The target was a BON domain-containing protein with this sequence: MSVSAQVLGYGLPHAIRALVERHQVARAKTTSDLSLARRLRDSVRASDLAVKGLTVYVHDGAVSLYGTVPGTTDRERVLSIVTTIPGVRRIVDHLRLADA

The starting binder was a nanobody of 124 residues: QVQLQESGGGLVQAGGSLKLSCTASGLTPSIKYLGWFRQIARKKREFVASIALKVDYTNYLDSVKGRFIISRDDAKNTLYLQMNSLKPEDTAVYYCAAGKRYGVYSSEEGYAYWGQGTQVTVSS

Modelled complex:
Amino acid sequence: MSVSAQVLGYGLPHAIRALVERHQVARAKTTSDLSLARRLRDSVRASDLAVKGLTVYVHDGAVSLYGTVPGTTDRERVLSIVTTIPGVRRIVDHLRLADA
Amino acid sequence: QVQLQESGGGLVQAGGSLKLSCTASGLTPSIKYLGWFRQIARKKREFVASIALKVDYTNYLDSVKGRFIISRDDAKNTLYLQMNSLKPEDTAVYYCAAGKRYGVYSSEEGYAYWGQGTQVTVSS
């Protein structure tokens, strides 16, 4: 994950357009992944689920989830929410049970 | 009406492989997950594997991870379970199931529709 790319493409000189275009494509993907990660985190938080230490990584719609939940039902509820969010293409589940 | 039909069960030696199929008809957009369960005589059905229909997400019973692979062919509405490195403990009737409810896809209560089952027997 990197710093937001939305700022860098604004107003740049003509002479570096080729480099800017490659950078803008990479930034658009990064921006899309960051937006998806924020929506995922916000959706889980809005659901008031008992998940601790939720960390979400996104790369090209592939979502990796980390965190601790009290039980199997809570794990399934988190995953259920994530599978409904537009843009999620794949899930890598690293959630842990608090008393495993 | 949602209908599920399992096939591919049989007798196999320990260490062997078997691939189960489940043909589904009548699936509606409300169906969110497909899964495999198994039942050893007179016991509760045990979760084996599940797959979400809209995303690439699978879940497995711990004792079958790395040995069993759930997959599907959307064009044929067919669910598969590739079972490798089979053990006598895997002997059971295997059921295909379809569920509408998020949050409980690893338990029977999350699944509304069930097939008739196919016998898998693993000999020593």
């Amino acid at each position: 994950m990197s710093v937001s790319a939305q700022v860098l493409g604004y107003g740049l000189p003509h002479a570096i357009r080729a480099l800017v275009e490659r950078h803008q494509v990479a930034r658009a993907k990064t921006t899309s992944d960051l937006s998806l990660a924020r929506r995922l985190r916000d959706s889980v938080r809005a659901s008031d689920l008992a998940v601790k230490g939720l960390t979400v990584y996104v790369h090209d719609g592939a979502v990796s989830l980390y965190g601790t939940v009290p039980g199997t039902t809570d794990r399934e509820r988190v995953l259920s929410i994530v599978t409904t969010i537009p843009g999620v293409r794949r899930i890598v589940d690293h959630l842990r049970l608090a008393d495993a | 009406q949602v209908q599920l039909q399992e096939s591919g069960g049989g007798l196999v030696q320990a260490g062997g492989s078997l691939k189960l199929s489940c043909t589904a008809s009548g699936l509606t957009p409300s169906i969110k997950y497909l899964g495999w369960f198994r039942q050893i005589a007179r016991k509760k059905r045990e979760f084996v594997a599940s797959i979400a229909l809209k995303v690439d997400y699978t879940n497995y019973l711990d004792s079958v991870k790395g040995r069993f692979i759930i997959s599907r062919d959307d064009a044929k509405n067919t669910l598969y379970l590739q079972m490798n490195s089979l053990k006598p403990e895997d002997t059971a009737v295997y059921y295909c199931a379809a569920g509408k409810r998020y949050g409980v896809y690893s338990s029977e209560e999350g699944y509304a529709y069930w097939g008739q089952g196919t016998q898998v027997t693993v000999s020593s």

Residues are numbered sequentially along each chain, not by an antibody scheme. Structures and outcomes alike were computed rather than measured, each effect being inferred by comparing predicted interfaces.

The site on the target comprised a helical face (Glu76, Leu79, Ser80, Thr83), a loop (Val88, Arg89) and a strand (Arg90, Ile91, Asp93). The binder's CDR3 met the helix through Tyr102, Tyr105 and Ser106, as did Tyr33 of CDR1, while Val55, Asp56 and Tyr57 of CDR2 lay along the loop and strand. Each trial altered the best design so far, called the current lead.

The first trial made the substitution p.Tyr57Met in CDR2, where the tyrosine rested against the target's Leu79 and Ile91 and hydrogen-bonded to Asp93. The variant was expected to bind less avidly than the current lead. It could not be placed reliably on the target. Methionine is hydrophobic, but its flexible chain was perhaps a poor replacement for a flat ring bearing a hydroxyl.

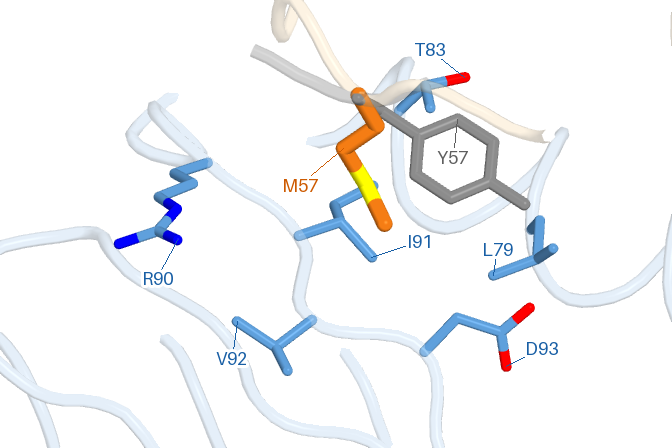
The p.Tyr57Met substitution, with the old side chain in gray, the new one in orange, and target residues including Leu79, Ile91 and Asp93 in blue. Here and below, any dashes link polar atoms that lie close in one sampled model; the description keeps to bonds found in a majority of the models.

The second trial, p.Tyr33Thr, replaced the CDR1 tyrosine that hydrogen-bonded to the target's Thr83. Modelling suggested poorer binding, with no dependable geometry for the complex. Threonine retains a hydroxyl, but probably held it too close to the backbone to make the same bond.

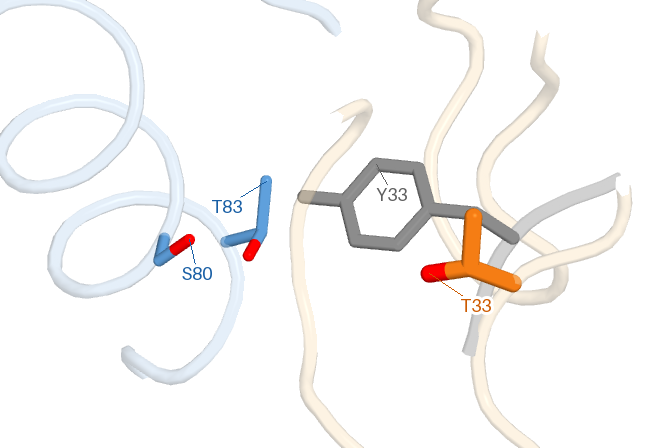
The p.Tyr33Thr substitution beside the target's Ser80 and Thr83.

The third trial paired p.Tyr33Ala with p.Tyr105Trp. Tyr33 bonded to the target's Thr83, and Tyr105 in CDR3 made a backbone hydrogen bond with the target's Glu76. The predicted outcome was a loss of binding. The binder's position became uncertain, and the missing hydroxyl, the bulkier ring or both could have been responsible.

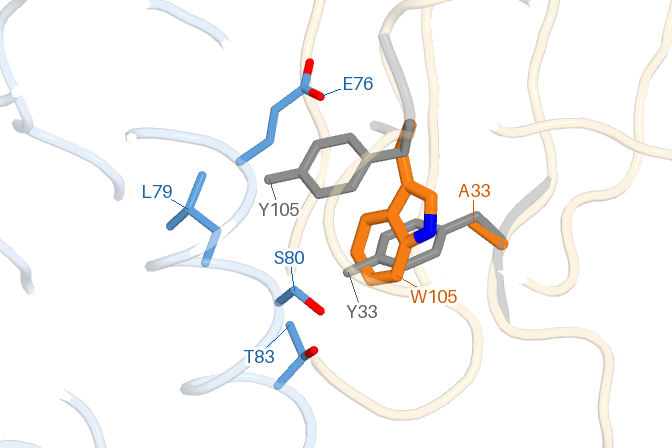
The p.Tyr33Ala and p.Tyr105Trp substitutions with the target's Glu76, Leu79, Ser80 and Thr83.

In the fourth trial, p.Tyr57Arg replaced the ring lying on the target's Leu79 and Ile91, and p.Val104Asn replaced a CDR3 valine that grazed its Glu76. This binder was predicted to hold the target less avidly than the current lead. No clear arrangement emerged. A charge plausibly suited the hydrophobic patch poorly, although the asparagine may also have contributed.

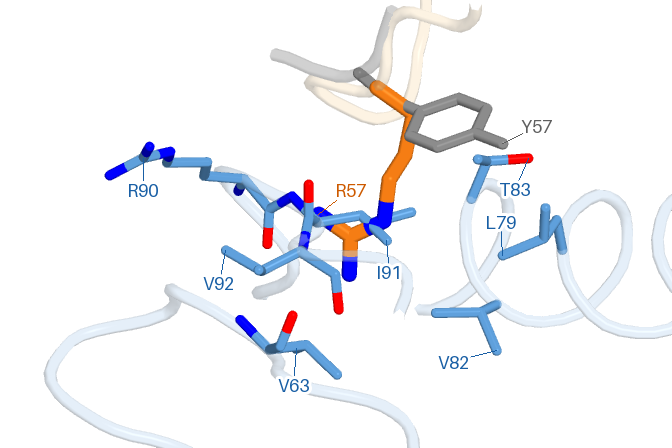
The p.Tyr57Arg substitution among the target's Leu79, Thr83, Arg90 and Ile91.

The fifth trial changed only the tyrosine whose backbone bonded to the target's Glu76, with p.Tyr105Arg. The calculation pointed to poorer binding. Arginine can pair with glutamate, but no trustworthy complex showed such a pair. Since arginine offers the same backbone groups, the result hinted that the side chain mattered here too.

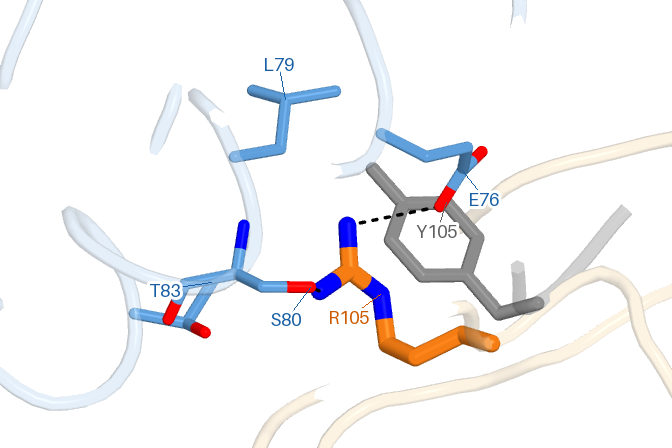
The p.Tyr105Arg substitution with the target's Glu76, Leu79, Ser80 and Thr83.

The sixth trial, p.Val104Lys, put a positive charge where valine lightly touched the target's Glu76. The computed result was a loss of binding, with the lysine's contacts unresolved. Valine branches close to the backbone and may have helped shape CDR3 in a way that a nearby opposite charge could not make up for.

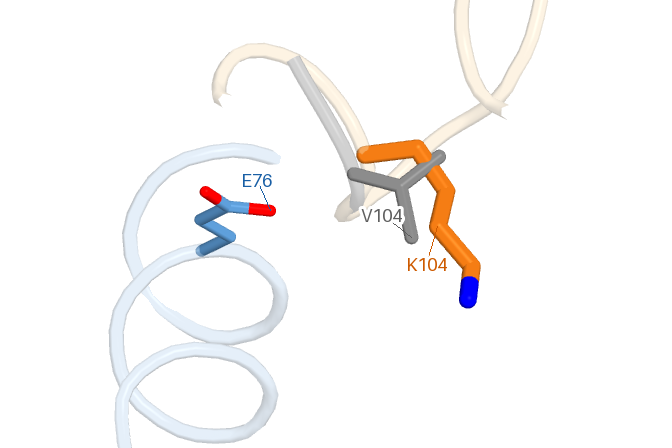
The p.Val104Lys substitution beside the target's Glu76.

The seventh trial combined p.Gly103Val and p.Val104Arg. Both original residues brushed the target's Glu76, and the glycine also skirted its Arg77 and Ser80. The variant was expected to bind less avidly than the current lead, and had no well-defined placement. Added bulk may have crowded the loop against the helix, but the two effects could not be separated.

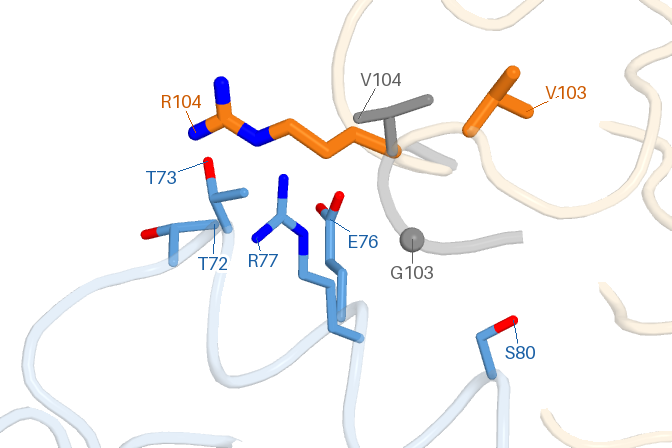
The p.Gly103Val and p.Val104Arg substitutions near the target's Glu76, Arg77 and Ser80.

The eighth trial introduced p.Tyr33Leu and p.Tyr105Gln, at the residues bonded to the target's Thr83 and Glu76, respectively. Modelling indicated poorer binding and left the new contacts in doubt. Leucine cannot hydrogen-bond through its side chain, and glutamine lacks a broad aromatic face; either difference might have counted.

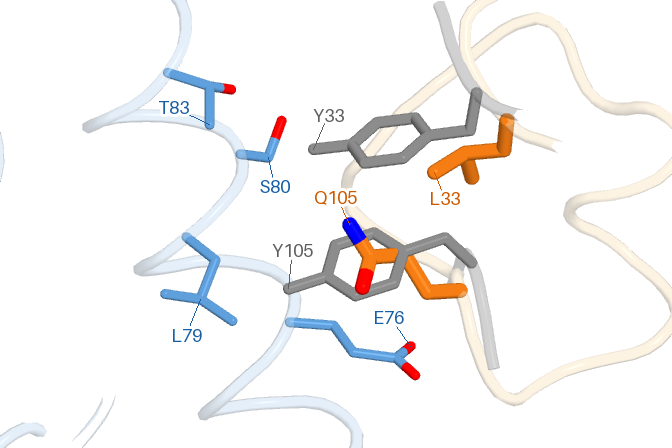
The p.Tyr33Leu and p.Tyr105Gln substitutions with the target's Glu76, Leu79, Ser80 and Thr83.

The ninth trial, p.Val104Tyr, placed an aromatic ring where valine made glancing contact with the target's Glu76. The predicted outcome was a loss of binding, without a credible bound structure. As with lysine, a larger residue fared worse, suggesting that this position suited a compact side chain.

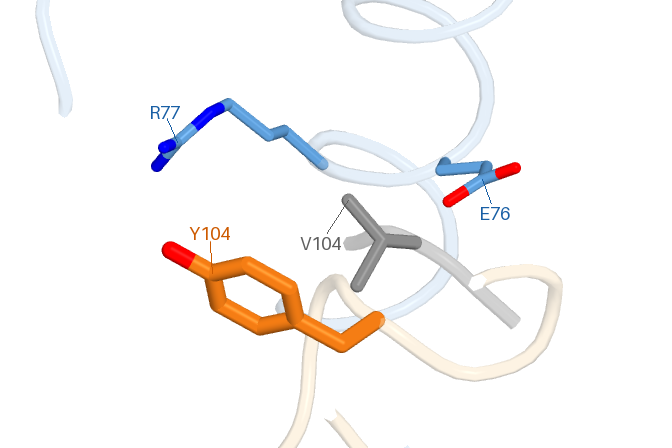
The p.Val104Tyr substitution beside the target's Glu76 and Arg77.

The tenth trial joined p.Asp56Gln to p.Tyr105Asn. Asp56 in CDR2 formed backbone-to-backbone hydrogen bonds with the target's Arg89 and Ile91, and lay against its Arg90 in a salt bridge; Tyr105 bonded to the target's Glu76. Binding was predicted to be less avid than that of the current lead. The complex was poorly defined, so the removal of the charge and of the ring both remained possible causes.

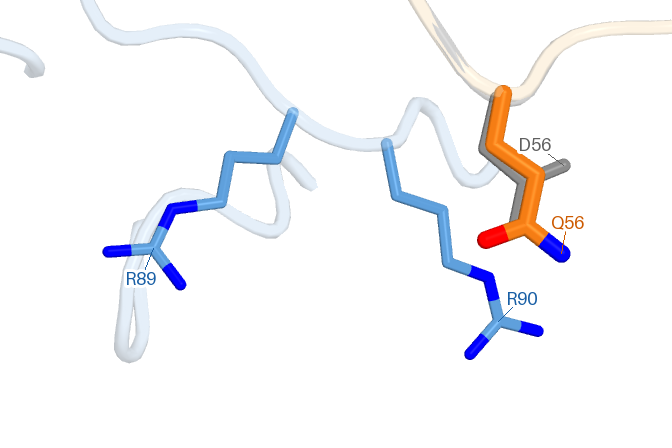
The p.Asp56Gln substitution beside the target's Arg89 and Arg90.

The eleventh trial made p.Tyr33Ala, at the partner of the target's Thr83, and p.Gly103Ile, at the glycine skimming its Glu76, Arg77 and Ser80. The calculation suggested poorer binding and gave no reliable orientation. Isoleucine may have restricted a turn that glycine allowed, although position 103 was never changed alone.

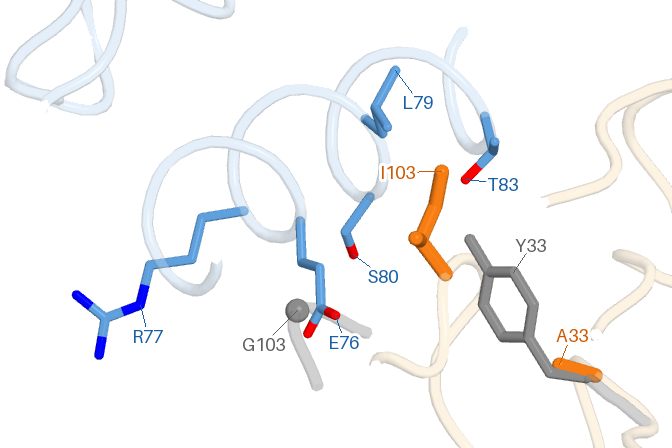
The p.Tyr33Ala and p.Gly103Ile substitutions with the target's Glu76, Arg77, Ser80 and Thr83.

The twelfth trial combined p.Tyr33Thr and p.Tyr57Asn, replacing one tyrosine that reached the target's Thr83 and another that met its Leu79, Ile91 and Asp93. The computed outcome was a loss of binding, and the new contacts could not be assigned. The threonine had already been unfavorable alone, and a small, polar asparagine was unlikely to cover the hydrophobic patch. The starting design remained the current lead.

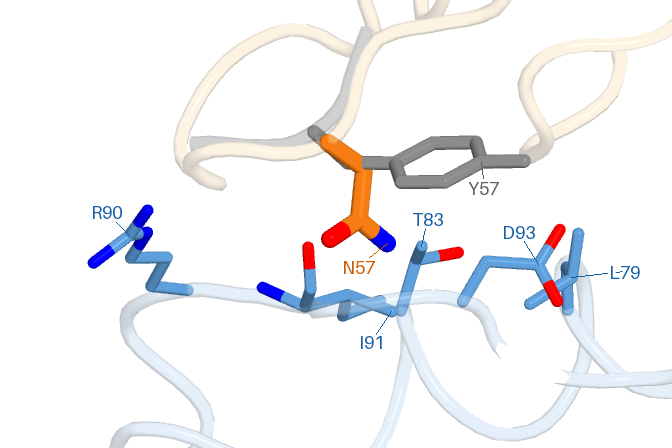
The p.Tyr57Asn substitution near the target's Leu79, Ile91 and Asp93.

The thirteenth trial, p.Tyr102Gly, removed a CDR3 ring that leaned on the target's Ser80. The variant was expected to bind more avidly than the current lead, and took its place. The backbone of Gly102 hydrogen-bonded to the target's Arg77 and Ser80, probably because a small, flexible residue let the loop approach the helix. The binder's Lys32 also came to rest on the target's Thr84, and its Ala52 and Tyr57 on Thr83. Meanwhile, Asp56 lost its packing against the target's Arg90 and its backbone bond to Ile91.

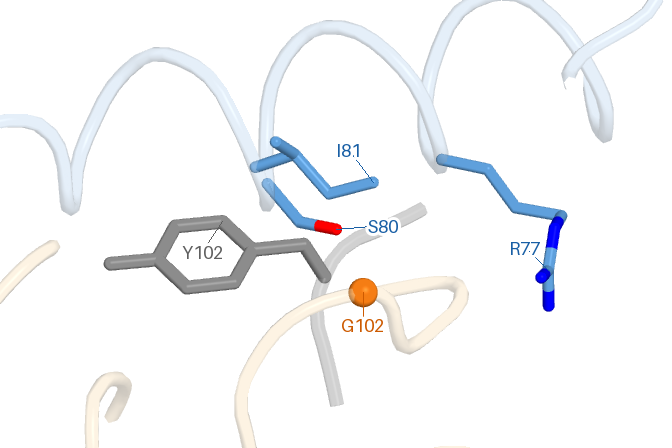
The p.Tyr102Gly substitution with the target's Arg77, Ser80 and Ile81.

The fourteenth trial added p.Tyr33Gly and p.Asp56Glu to the Gly102 design. In that complex, Tyr33 only grazed the target's Ser80, and Asp56 its Arg89. Modelling suggested far better binding, and both substitutions were carried forward.

The binder shifted on the target. Glu56 made backbone-to-backbone hydrogen bonds with the target's Arg89 and Ile91 and lay against Arg90, whereas Gly33 had no persistent contact. Val104 settled onto the target's Leu79, and the recently acquired packing of Lys32, Ala52 and Tyr57 against the target's threonines disappeared. Removing a ring that no longer bonded to Thr83 may have freed the binder to move, and the longer acid may have suited the strand, but neither could be credited alone.

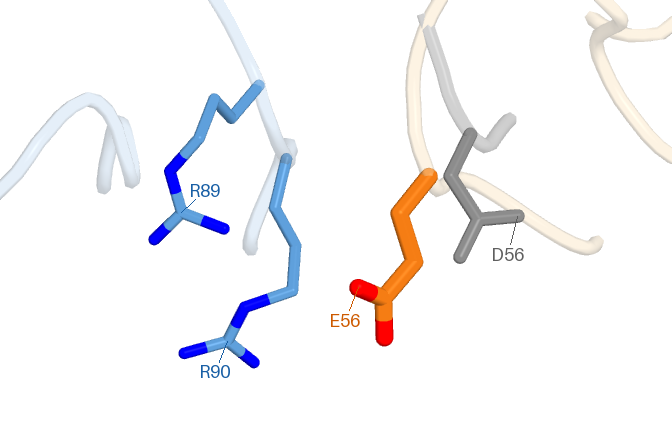
The p.Asp56Glu substitution beside the target's Arg89 and Arg90.

The fifteenth trial made p.Lys54Arg in CDR2 and p.Gly110Tyr in CDR3, where neither original residue touched the target consistently. The predicted outcome was a gain in binding, and this variant became the current lead. Arg54 hydrogen-bonded to the backbone of the target's Thr83 and Ile85, and Tyr105 gained packing against its Ser80, while Tyr110 made no lasting contact. Arginine's several hydrogen-bond donors suit the carbonyls exposed at the end of a helix, which offered a plausible explanation, though an indirect effect of Tyr110 was not excluded.

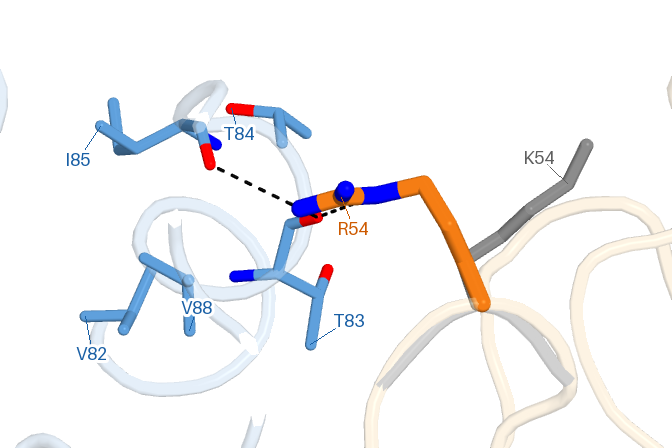
The p.Lys54Arg substitution near the target's Thr83, Thr84 and Ile85.

The sixteenth trial paired p.Tyr57Asp with p.Val104Ile. By then Tyr57 lay on the target's Leu79 and Ile91, and Val104 on its Leu79 and Ser80. The variant was expected to bind far less avidly than the current lead and was not retained. No convincing complex was obtained. Burying a carboxylate against hydrophobic residues was probably costly, and even the extra carbon of isoleucine might have disturbed a close fit.

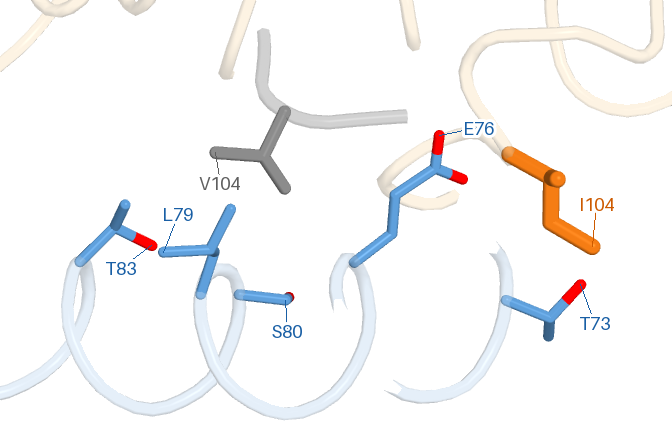
The p.Val104Ile substitution with the target's Glu76, Leu79 and Ser80.

The seventeenth trial combined p.Glu56Asp with p.Gly99Asn. In the current lead, Glu56 paired with the backbone of the target's Arg89 and Ile91 and met Arg90 through both packing and a salt bridge; Gly99 in CDR3 had no stable contact. The calculation suggested far poorer binding, so the lead was unchanged. Asp56 kept the backbone bonds and packing but lacked the salt bridge, Val55 gained contact with the target's Arg90, and Asn99 found no steady partner. The shorter acid may have reached Arg90 less well in this orientation, or asparagine may have distorted CDR3.

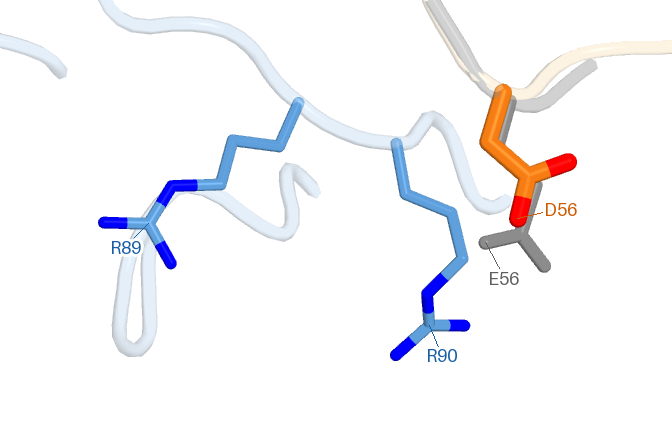
The p.Glu56Asp substitution beside the target's Arg89 and Arg90.

The best design overall came from the fifteenth trial and was predicted to bind far better than the starting nanobody. It carried p.Tyr33Gly, p.Lys54Arg, p.Asp56Glu, p.Tyr102Gly and p.Gly110Tyr, giving this sequence: QVQLQESGGGLVQAGGSLKLSCTASGLTPSIKGLGWFRQIARKKREFVASIALRVEYTNYLDSVKGRFIISRDDAKNTLYLQMNSLKPEDTAVYYCAAGKRGGVYSSEEYYAYWGQGTQVTVSS

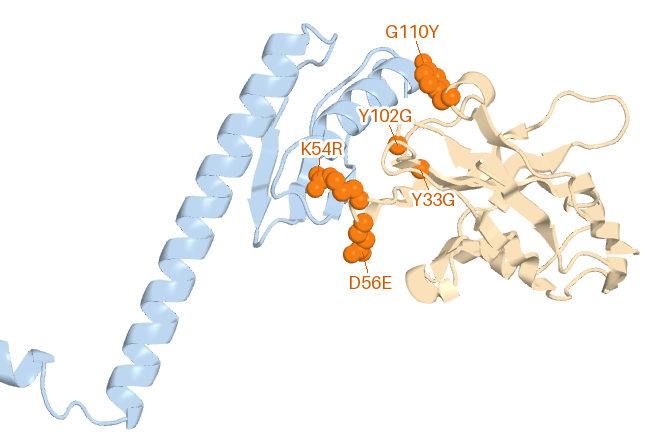
The whole final complex, with the target in pale blue, the binder in pale orange, and the side chains that differ from the start as orange spheres.

Taken together, the predictions favored a binder that engaged the target's loop and strand with CDR2 and its helix with CDR3. In CDR2, this meant arginine at 54 to bond with the backbone of the target's Thr83 and Ile85, and a hydrophobic valine at 55 against its Thr83, Val88 and Ile91. Glutamate at 56 combined backbone pairing with a salt bridge to the target's Arg90, and tyrosine at 57 covered its Leu79 and Ile91. In CDR3, the favored arrangement had a compact valine at 104 on the target's Leu79 and Ser80, tyrosine at 105 across its Glu76, Arg77 and Ser80, and serine at 106 hydrogen-bonded to Glu76.

The predictions also favored glycine over tyrosine at binder position 102, the only gain traced to a single substitution. Glycine at 33 and tyrosine at 110 were supported only in combination with other changes. Best avoided, on this computed evidence, were non-aromatic residues at 57, larger residues at 104, replacements for Tyr105, and removal of Tyr33 while it still held its hydrogen bond. Side chains at 99 or 103, and a shortened or neutral residue at 56, were also disfavored, though less certainly, since each was tried only alongside another substitution.